Substitutions in a minibinder against a DUF3168 domain-containing protein

Target, a DUF3168 domain-containing protein from Xenorhabdus: MTDGDLFTLLVPVLPGRVFPYLIPQTERKTAAPWCVFSTYSIYTDVLSGQSVKMTRVQIDAYAPGLDDADRICGDAFSAIKTLQPFEVERENSYENDTGLYRATVEFKIYS

Starting binder: NESPEEIILRYLKEGDDEGLKKLVDKYSMIEISDVAGKVFKENIDKEIMAGYLKVLKIVAERKLQ

Co-folded model of the target and the binder:
Amino acid sequence: MTDGDLFTLLVPVLPGRVFPYLIPQTERKTAAPWCVFSTYSIYTDVLSGQSVKMTRVQIDAYAPGLDDADRICGDAFSAIKTLQPFEVERENSYENDTGLYRATVEFKIYS
Amino acid sequence: NESPEEIILRYLKEGDDEGLKKLVDKYSMIEISDVAGKVFKENIDKEIMAGYLKVLKIVAERKLQ
């Protein structure tokens, strides 16, 4: 599973507003709502000499309203369920600098 | 002759790395994203998706420099 594969699954949630890792600061004012994702992979060797890849994924949805941010985050998680996520965590927060709510989902997948 | 939308779509579909850098020089990420998003609402065009991902990488790399 690549960042491109994840992006392809997420695009229908917010077409043209899904971004890898970050959104340029100069564009945040006009971009909301938007969704960003980031990944972190760990490779673990097994006795056969093969590697097992585990990827931690974080998806953040930003919106002026809490209900919208939460809904977008839920839609994003629904869009990736085919990846068989586990150890799923959700958190909502408020970003004072931008005046936007942020809904976050984190999970792990094997690829 | 071409509208900005037509230019953006052509470059996303056909542009090499140098062409996509020129696209990012001329249009904002949000302008490019609006155009790409209209396509993605209807279907996931593989060529436009590939070009768009390269645009997003170019933008991210420039912000880190």

Nothing here is measured; all structures and effects on binding are computed predictions.

The first variant is p.Ile30Asp/p.Leu56Tyr. Ile30, in binder helix 3, touches target Arg17 and Glu27, with a backbone hydrogen bond to the latter. Leu56, in binder helix 4, rests against target Phe7, Phe19 and Pro20. Status of the pair: predicted affinity greatly diminished versus the start, which remains the working design. No reliable bound arrangement emerges. A carboxylate near target Glu27 or a bulky ring among the phenylalanines could each be responsible.

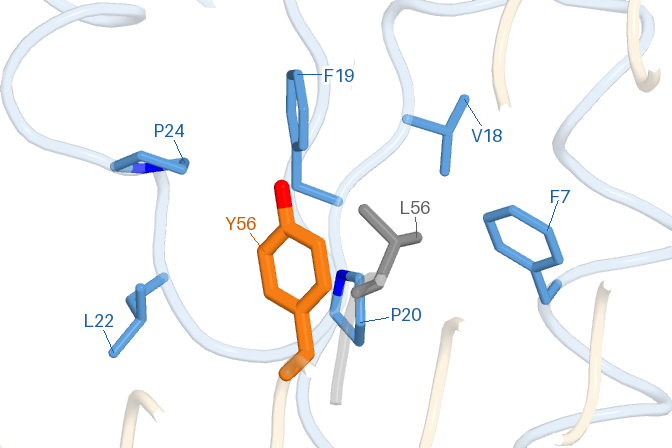
Substitution p.Leu56Tyr, with the old side chain gray, the new one orange and target residues, including Phe7, Phe19 and Pro20, blue. In every panel, a dashed line is a polar contact in that particular model; the description keeps to bonds found in a majority of the models.

Next, p.Met49His changes a binder helix 4 residue that touches target Phe7 and Val11. My read of the prediction: probably a loss in affinity, so methionine stays. His49 keeps target Phe7 and hydrogen-bonds to Thr8 but leaves Val11, while binder Ser33 gains target Phe19. The hydrogen bond apparently does not repay the loss of a flexible, nonpolar side chain.

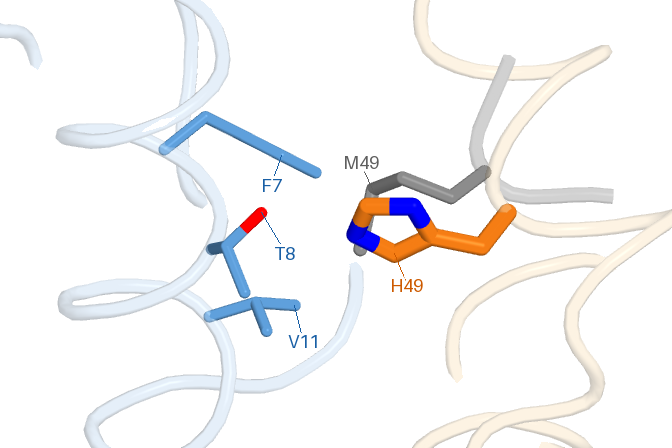
Substitution p.Met49His beside target Phe7, Thr8 and Val11.

In p.Tyr52Asn, binder helix 4 gives up a ring that lies against target Phe7. If tested, this variant is expected to come out far ahead of the working design, and it is carried forward. Asn52 only grazes that phenylalanine, but contacts appear elsewhere: binder Met49 reaches target Thr8, binder Lys57 forms a salt bridge with target Asp3, and binder Leu64 meets target Leu22. The smaller residue may let the whole helix settle closer.

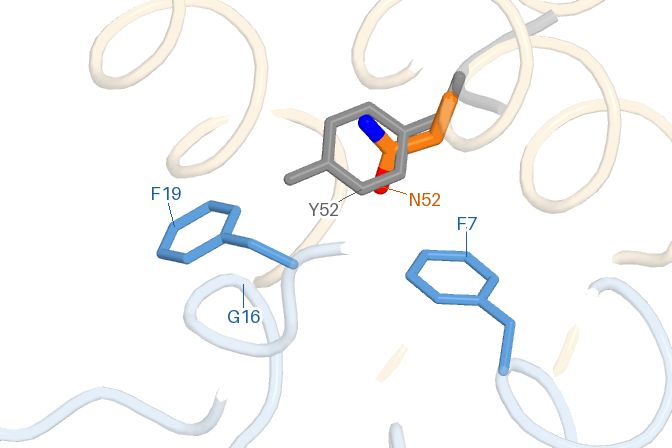
Substitution p.Tyr52Asn with target Phe7, Gly16 and Phe19.

Variant p.Met29Ile/p.Lys57Ile alters helices 3 and 4. Binder Met29 touches target Phe19, Ile23 and Pro24, and binder Lys57 pairs with target Asp3. Status of the pair: predicted affinity improved over the working design, and both are kept. Ile29 holds target Phe19 and Pro24 but not Ile23, while Ile57 trades the salt bridge for target Pro20 and Tyr21. Binder Ser33 also gains target Phe19. Added nonpolar packing plausibly outweighs the lost charge pair, though neither substitution can be credited alone.

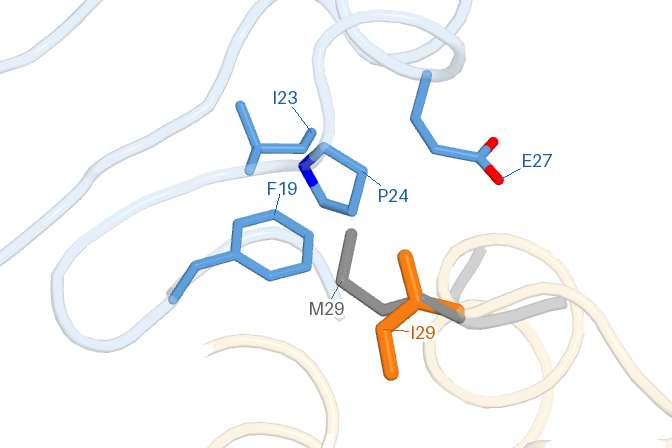
Substitution p.Met29Ile with target Phe19, Ile23, Pro24 and Glu27.

Substitution p.Ser28Lys falls in a binder loop, where serine just brushes target Glu27. My read of the prediction: probably a large loss in affinity, so serine stays. The binder can no longer be placed with confidence. Lysine near glutamate might look attractive, and the contacts do not explain the result.

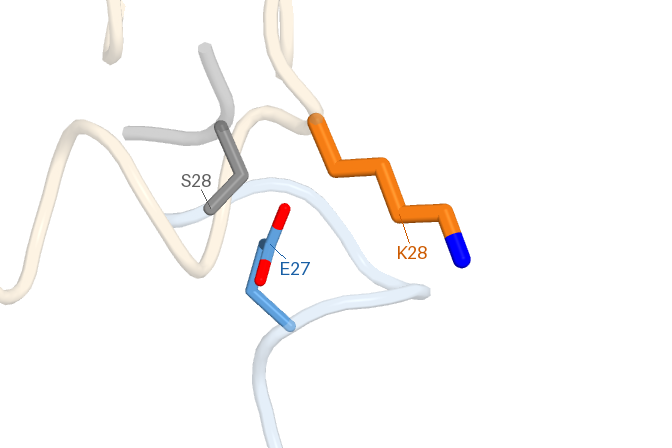
Substitution p.Ser28Lys laid onto the earlier design's pose, near target Glu27.

With p.Leu64Met, the change is at the end of binder helix 4, where leucine touches target Leu22. In a test, it is expected to come out about level with the working design, and it is not adopted. Met64 keeps that contact and adds target Tyr21. This position seems to accept either nonpolar chain.

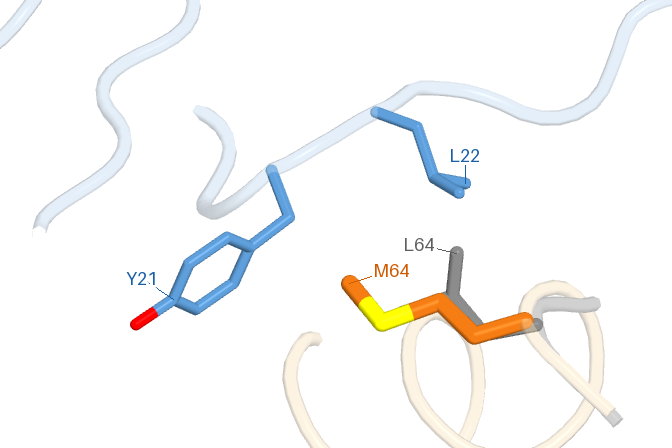
Substitution p.Leu64Met beside target Tyr21 and Leu22.

Variant p.Ile30Tyr/p.Ser33Ile enlarges two residues of binder helix 3. Ile30 currently touches target Glu27 and Ala31, and Ser33 lies against target Gly16 and Phe19. Status of the pair: predicted affinity sharply diminished, leaving the working design unchanged. No dependable complex is modelled. Added bulk may hold the helix off the target, but the two effects cannot be separated here.

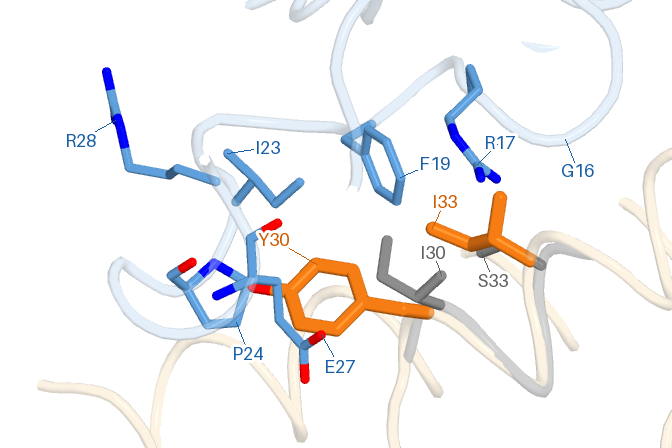
Variant p.Ile30Tyr/p.Ser33Ile laid onto the earlier design's pose, with target residues including Gly16, Arg17, Phe19 and Glu27.

Substitution p.Gly37Asn adds a side chain where binder helix 3 skims target Pro15 and Gly16. My read of the prediction: probably a large drop in affinity, so glycine stays. The binding geometry becomes uncertain. Glycine's faint contact may mark a close approach to the target loop, with no room for asparagine.

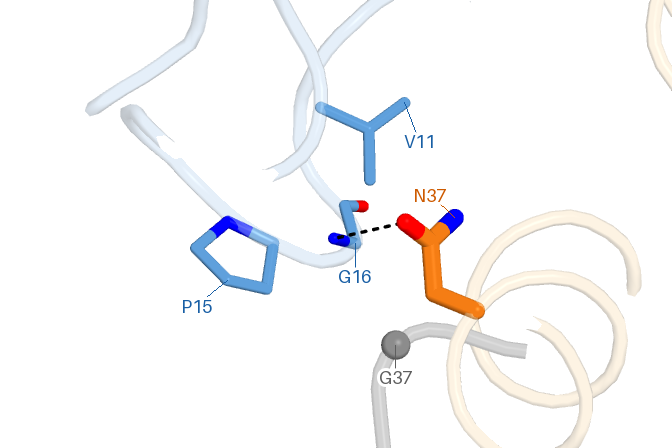
Substitution p.Gly37Asn with target Val11, Pro15 and Gly16.

Next, p.Ser33Tyr alone replaces the binder serine facing target Gly16 and Phe19. If tested, it is expected to fall far behind the working design, which stands. No convincing docked arrangement results. Both variants that enlarge binder position 33 fare badly, suggesting a tight space against the target backbone.

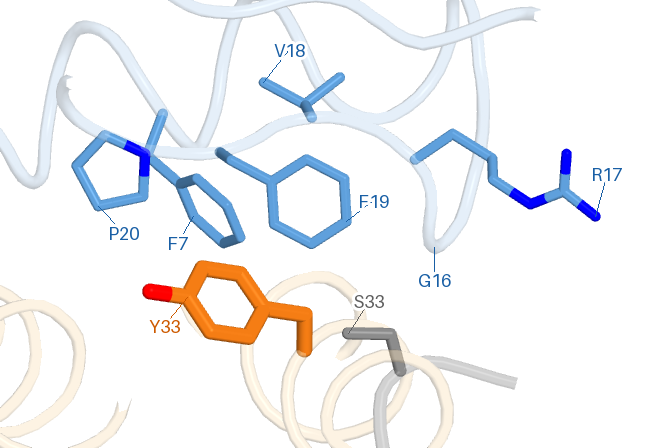
Substitution p.Ser33Tyr with target Phe7 and Gly16 through Pro20.

Variant p.Met49Ala/p.Leu53Phe redistributes bulk along binder helix 4. Met49 touches target Phe7, Thr8 and Val11, and binder Leu53 touches target Phe7 and Pro20. Status of the pair: predicted affinity roughly retained, and neither is carried forward. Ala49 keeps only target Thr8, while Phe53 keeps leucine's partners and adds target Asp3 and Gly4. Binder Ile44 and Asn52 gain target Pro12 and Phe7, respectively, but binder Ile30, Ser33 and Val59 lose target Ala31, Phe19 and Pro24. Gains and losses seem to cancel, perhaps with the new ring covering for the missing methionine.

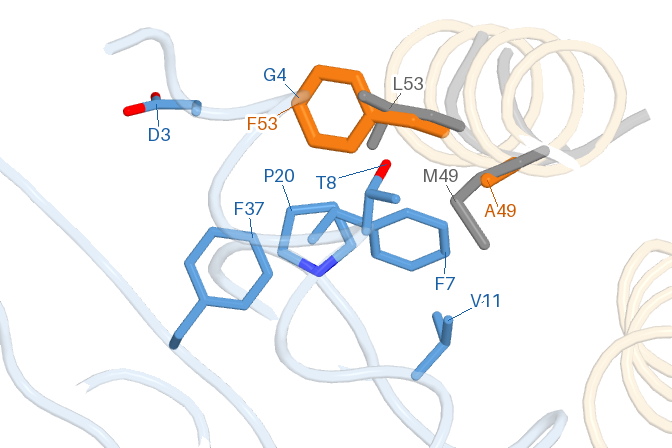
Variant p.Met49Ala/p.Leu53Phe with target residues including Asp3, Gly4, Phe7, Thr8 and Pro20.

In p.Asp34Lys/p.Phe40Tyr, both sites lie in binder helix 3. Asp34 forms a salt bridge with target Arg17, and Phe40 rests on target Val11. My read of the prediction: probably a large loss in affinity, so neither is kept. Lys34 merely grazes target Gly16, while Tyr40 still touches target Val11. The binder shifts, its Met49 losing target Val11 and its Lys63 losing target Pro24. Charge reversal opposite arginine is a likely cause, although the added hydroxyl may contribute.

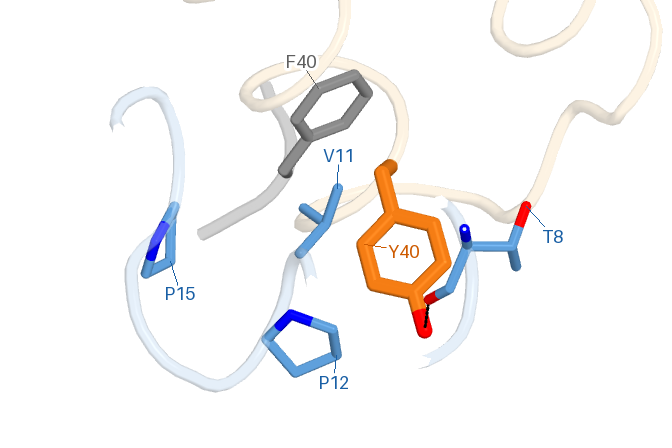
Substitution p.Phe40Tyr with target Thr8, Val11, Pro12 and Pro15.

Substitution p.Met49Glu returns to the binder methionine lying across target Phe7, Thr8 and Val11. If tested, it is expected to trail the working design by a wide margin, and it is dropped. The model finds no trustworthy placement. Burying a charge on this largely nonpolar patch is probably costly, which fits the milder loss with histidine and the tolerance of alanine alongside binder Phe53.

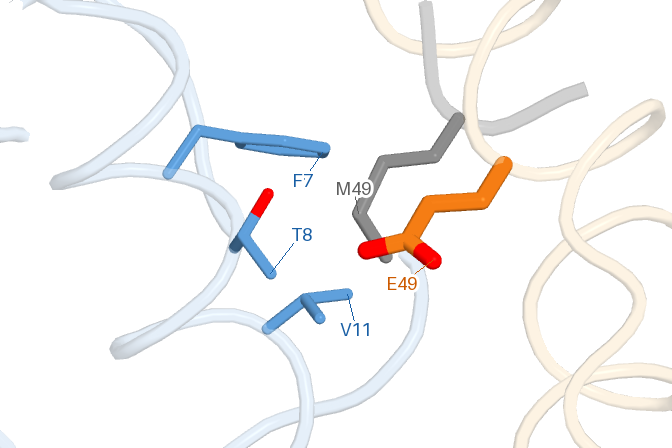
Substitution p.Met49Glu beside target Phe7, Thr8 and Val11.

Variant p.Asn52Tyr restores the original binder residue where asparagine lightly brushes target Phe7. Status of the reversion: predicted affinity diminished versus the working design, so asparagine stays. Tyr52 lies against that phenylalanine again, but binder Ser33 loses target Phe19 and binder Met49 loses target Thr8. This supports the idea that the ring makes its own contact at the expense of the surrounding fit.

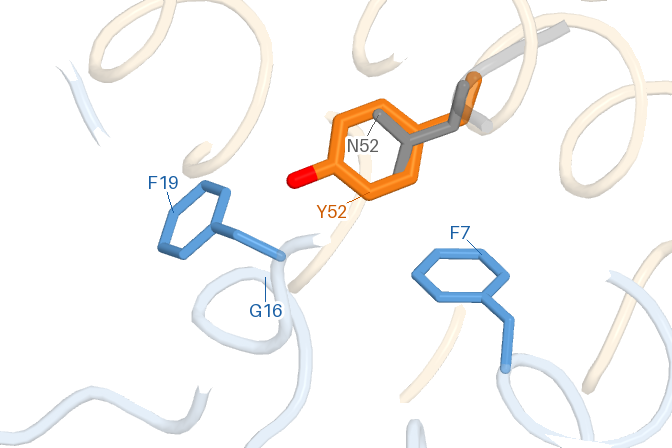
Substitution p.Asn52Tyr with target Phe7, Gly16 and Phe19.

Next is p.Lys63Ile, late in binder helix 4, where lysine lies along target Leu22 and Pro24. My read of the prediction: probably a steep loss in affinity, so lysine stays. No bound position is predicted reliably. Isoleucine may lack the necessary reach. It also lacks the amine; in the starting design, this lysine hydrogen-bonds to the backbone of target Ile23.

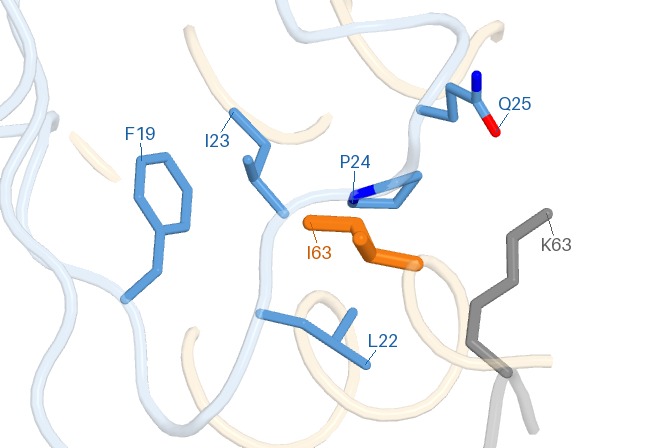
Substitution p.Lys63Ile laid onto the earlier design's pose, with target Phe19 and Leu22 through Gln25.

Substitution p.Leu56Ile moves a branch point in the binder side chain that sits among target Phe7, Phe19 and Pro20. If tested, it is expected to finish far behind the working design, and leucine is retained. Ile56 touches the same partners, yet binder Ile57, Val59 and Ala60 lose target Pro20, Pro24 and Leu22, respectively. Branching next to the backbone may change how the rest of helix 4 seats.

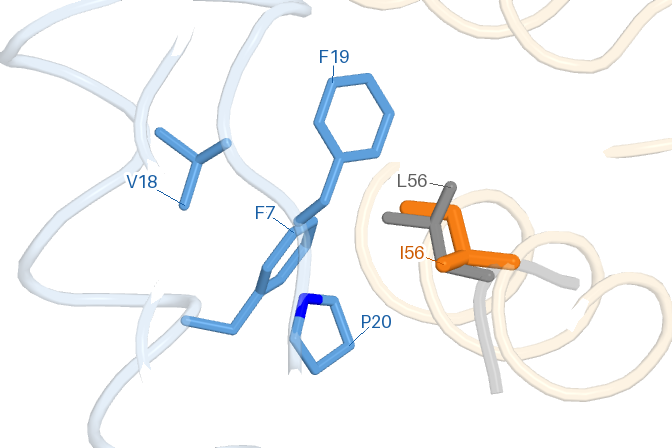
Substitution p.Leu56Ile with target Phe7, Val18, Phe19 and Pro20.

Variant p.Lys63Val again replaces the binder lysine touching target Leu22 and Pro24. Status of this substitution: predicted affinity greatly diminished, with the working design unchanged. As with isoleucine, the complex is left poorly defined, suggesting that a short, branched chain cannot stand in for lysine's length and polar tip.

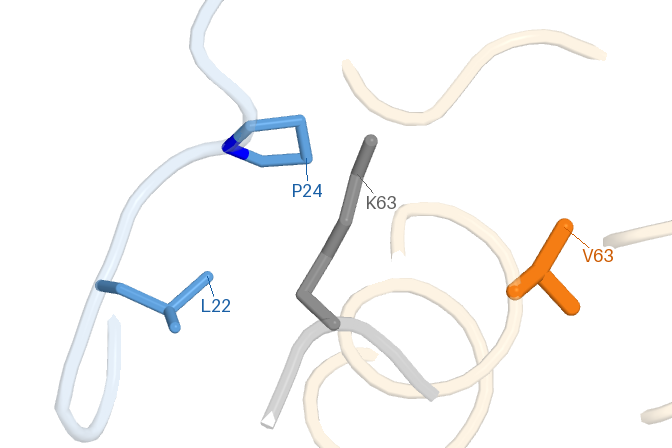
Substitution p.Lys63Val laid onto the earlier design's pose, beside target Leu22 and Pro24.

The best design overall is p.Met29Ile/p.Tyr52Asn/p.Lys57Ile, predicted to bind far better than the start through a confidently modelled interface.

Final binder: NESPEEIILRYLKEGDDEGLKKLVDKYSIIEISDVAGKVFKENIDKEIMAGNLKVLIIVAERKLQ

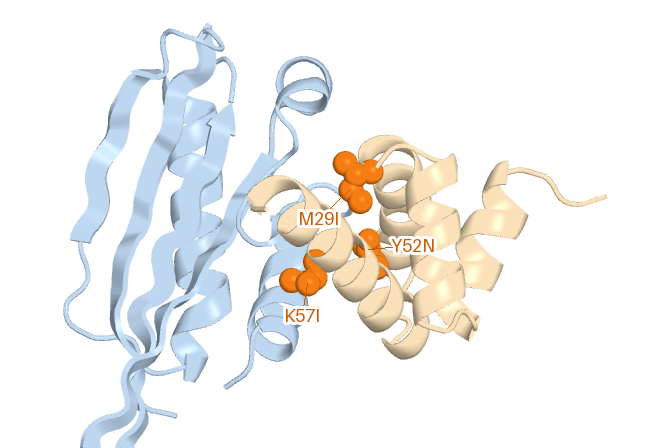
The final complex, with the target pale blue, the binder pale orange and side chains that differ from the start as orange spheres.

Against this target, the predictions favor a closely seated, mostly nonpolar pair of helices. Binder Met49, Leu53 and Leu56 cover the patch around target Phe7, with leucine's shape preferred at 56 and asparagine preferred over tyrosine at 52. Isoleucines at binder 29 and 57, favored as a pair, join binder Val59, Ala60 and Lys63 along target Phe19 to Pro24. Binder position 63 does best with the long lysine, while 64 accepts leucine or methionine. On binder helix 3, the predictions favor small residues at 33 and 37 and, on evidence from paired substitutions only, keeping Ile30, Phe40 and the Asp34 salt bridge to target Arg17. In the binder, they disfavor bulk facing target Gly16, histidine or glutamate at 49, branching next to the backbone at 56 or 63, and lysine at 28.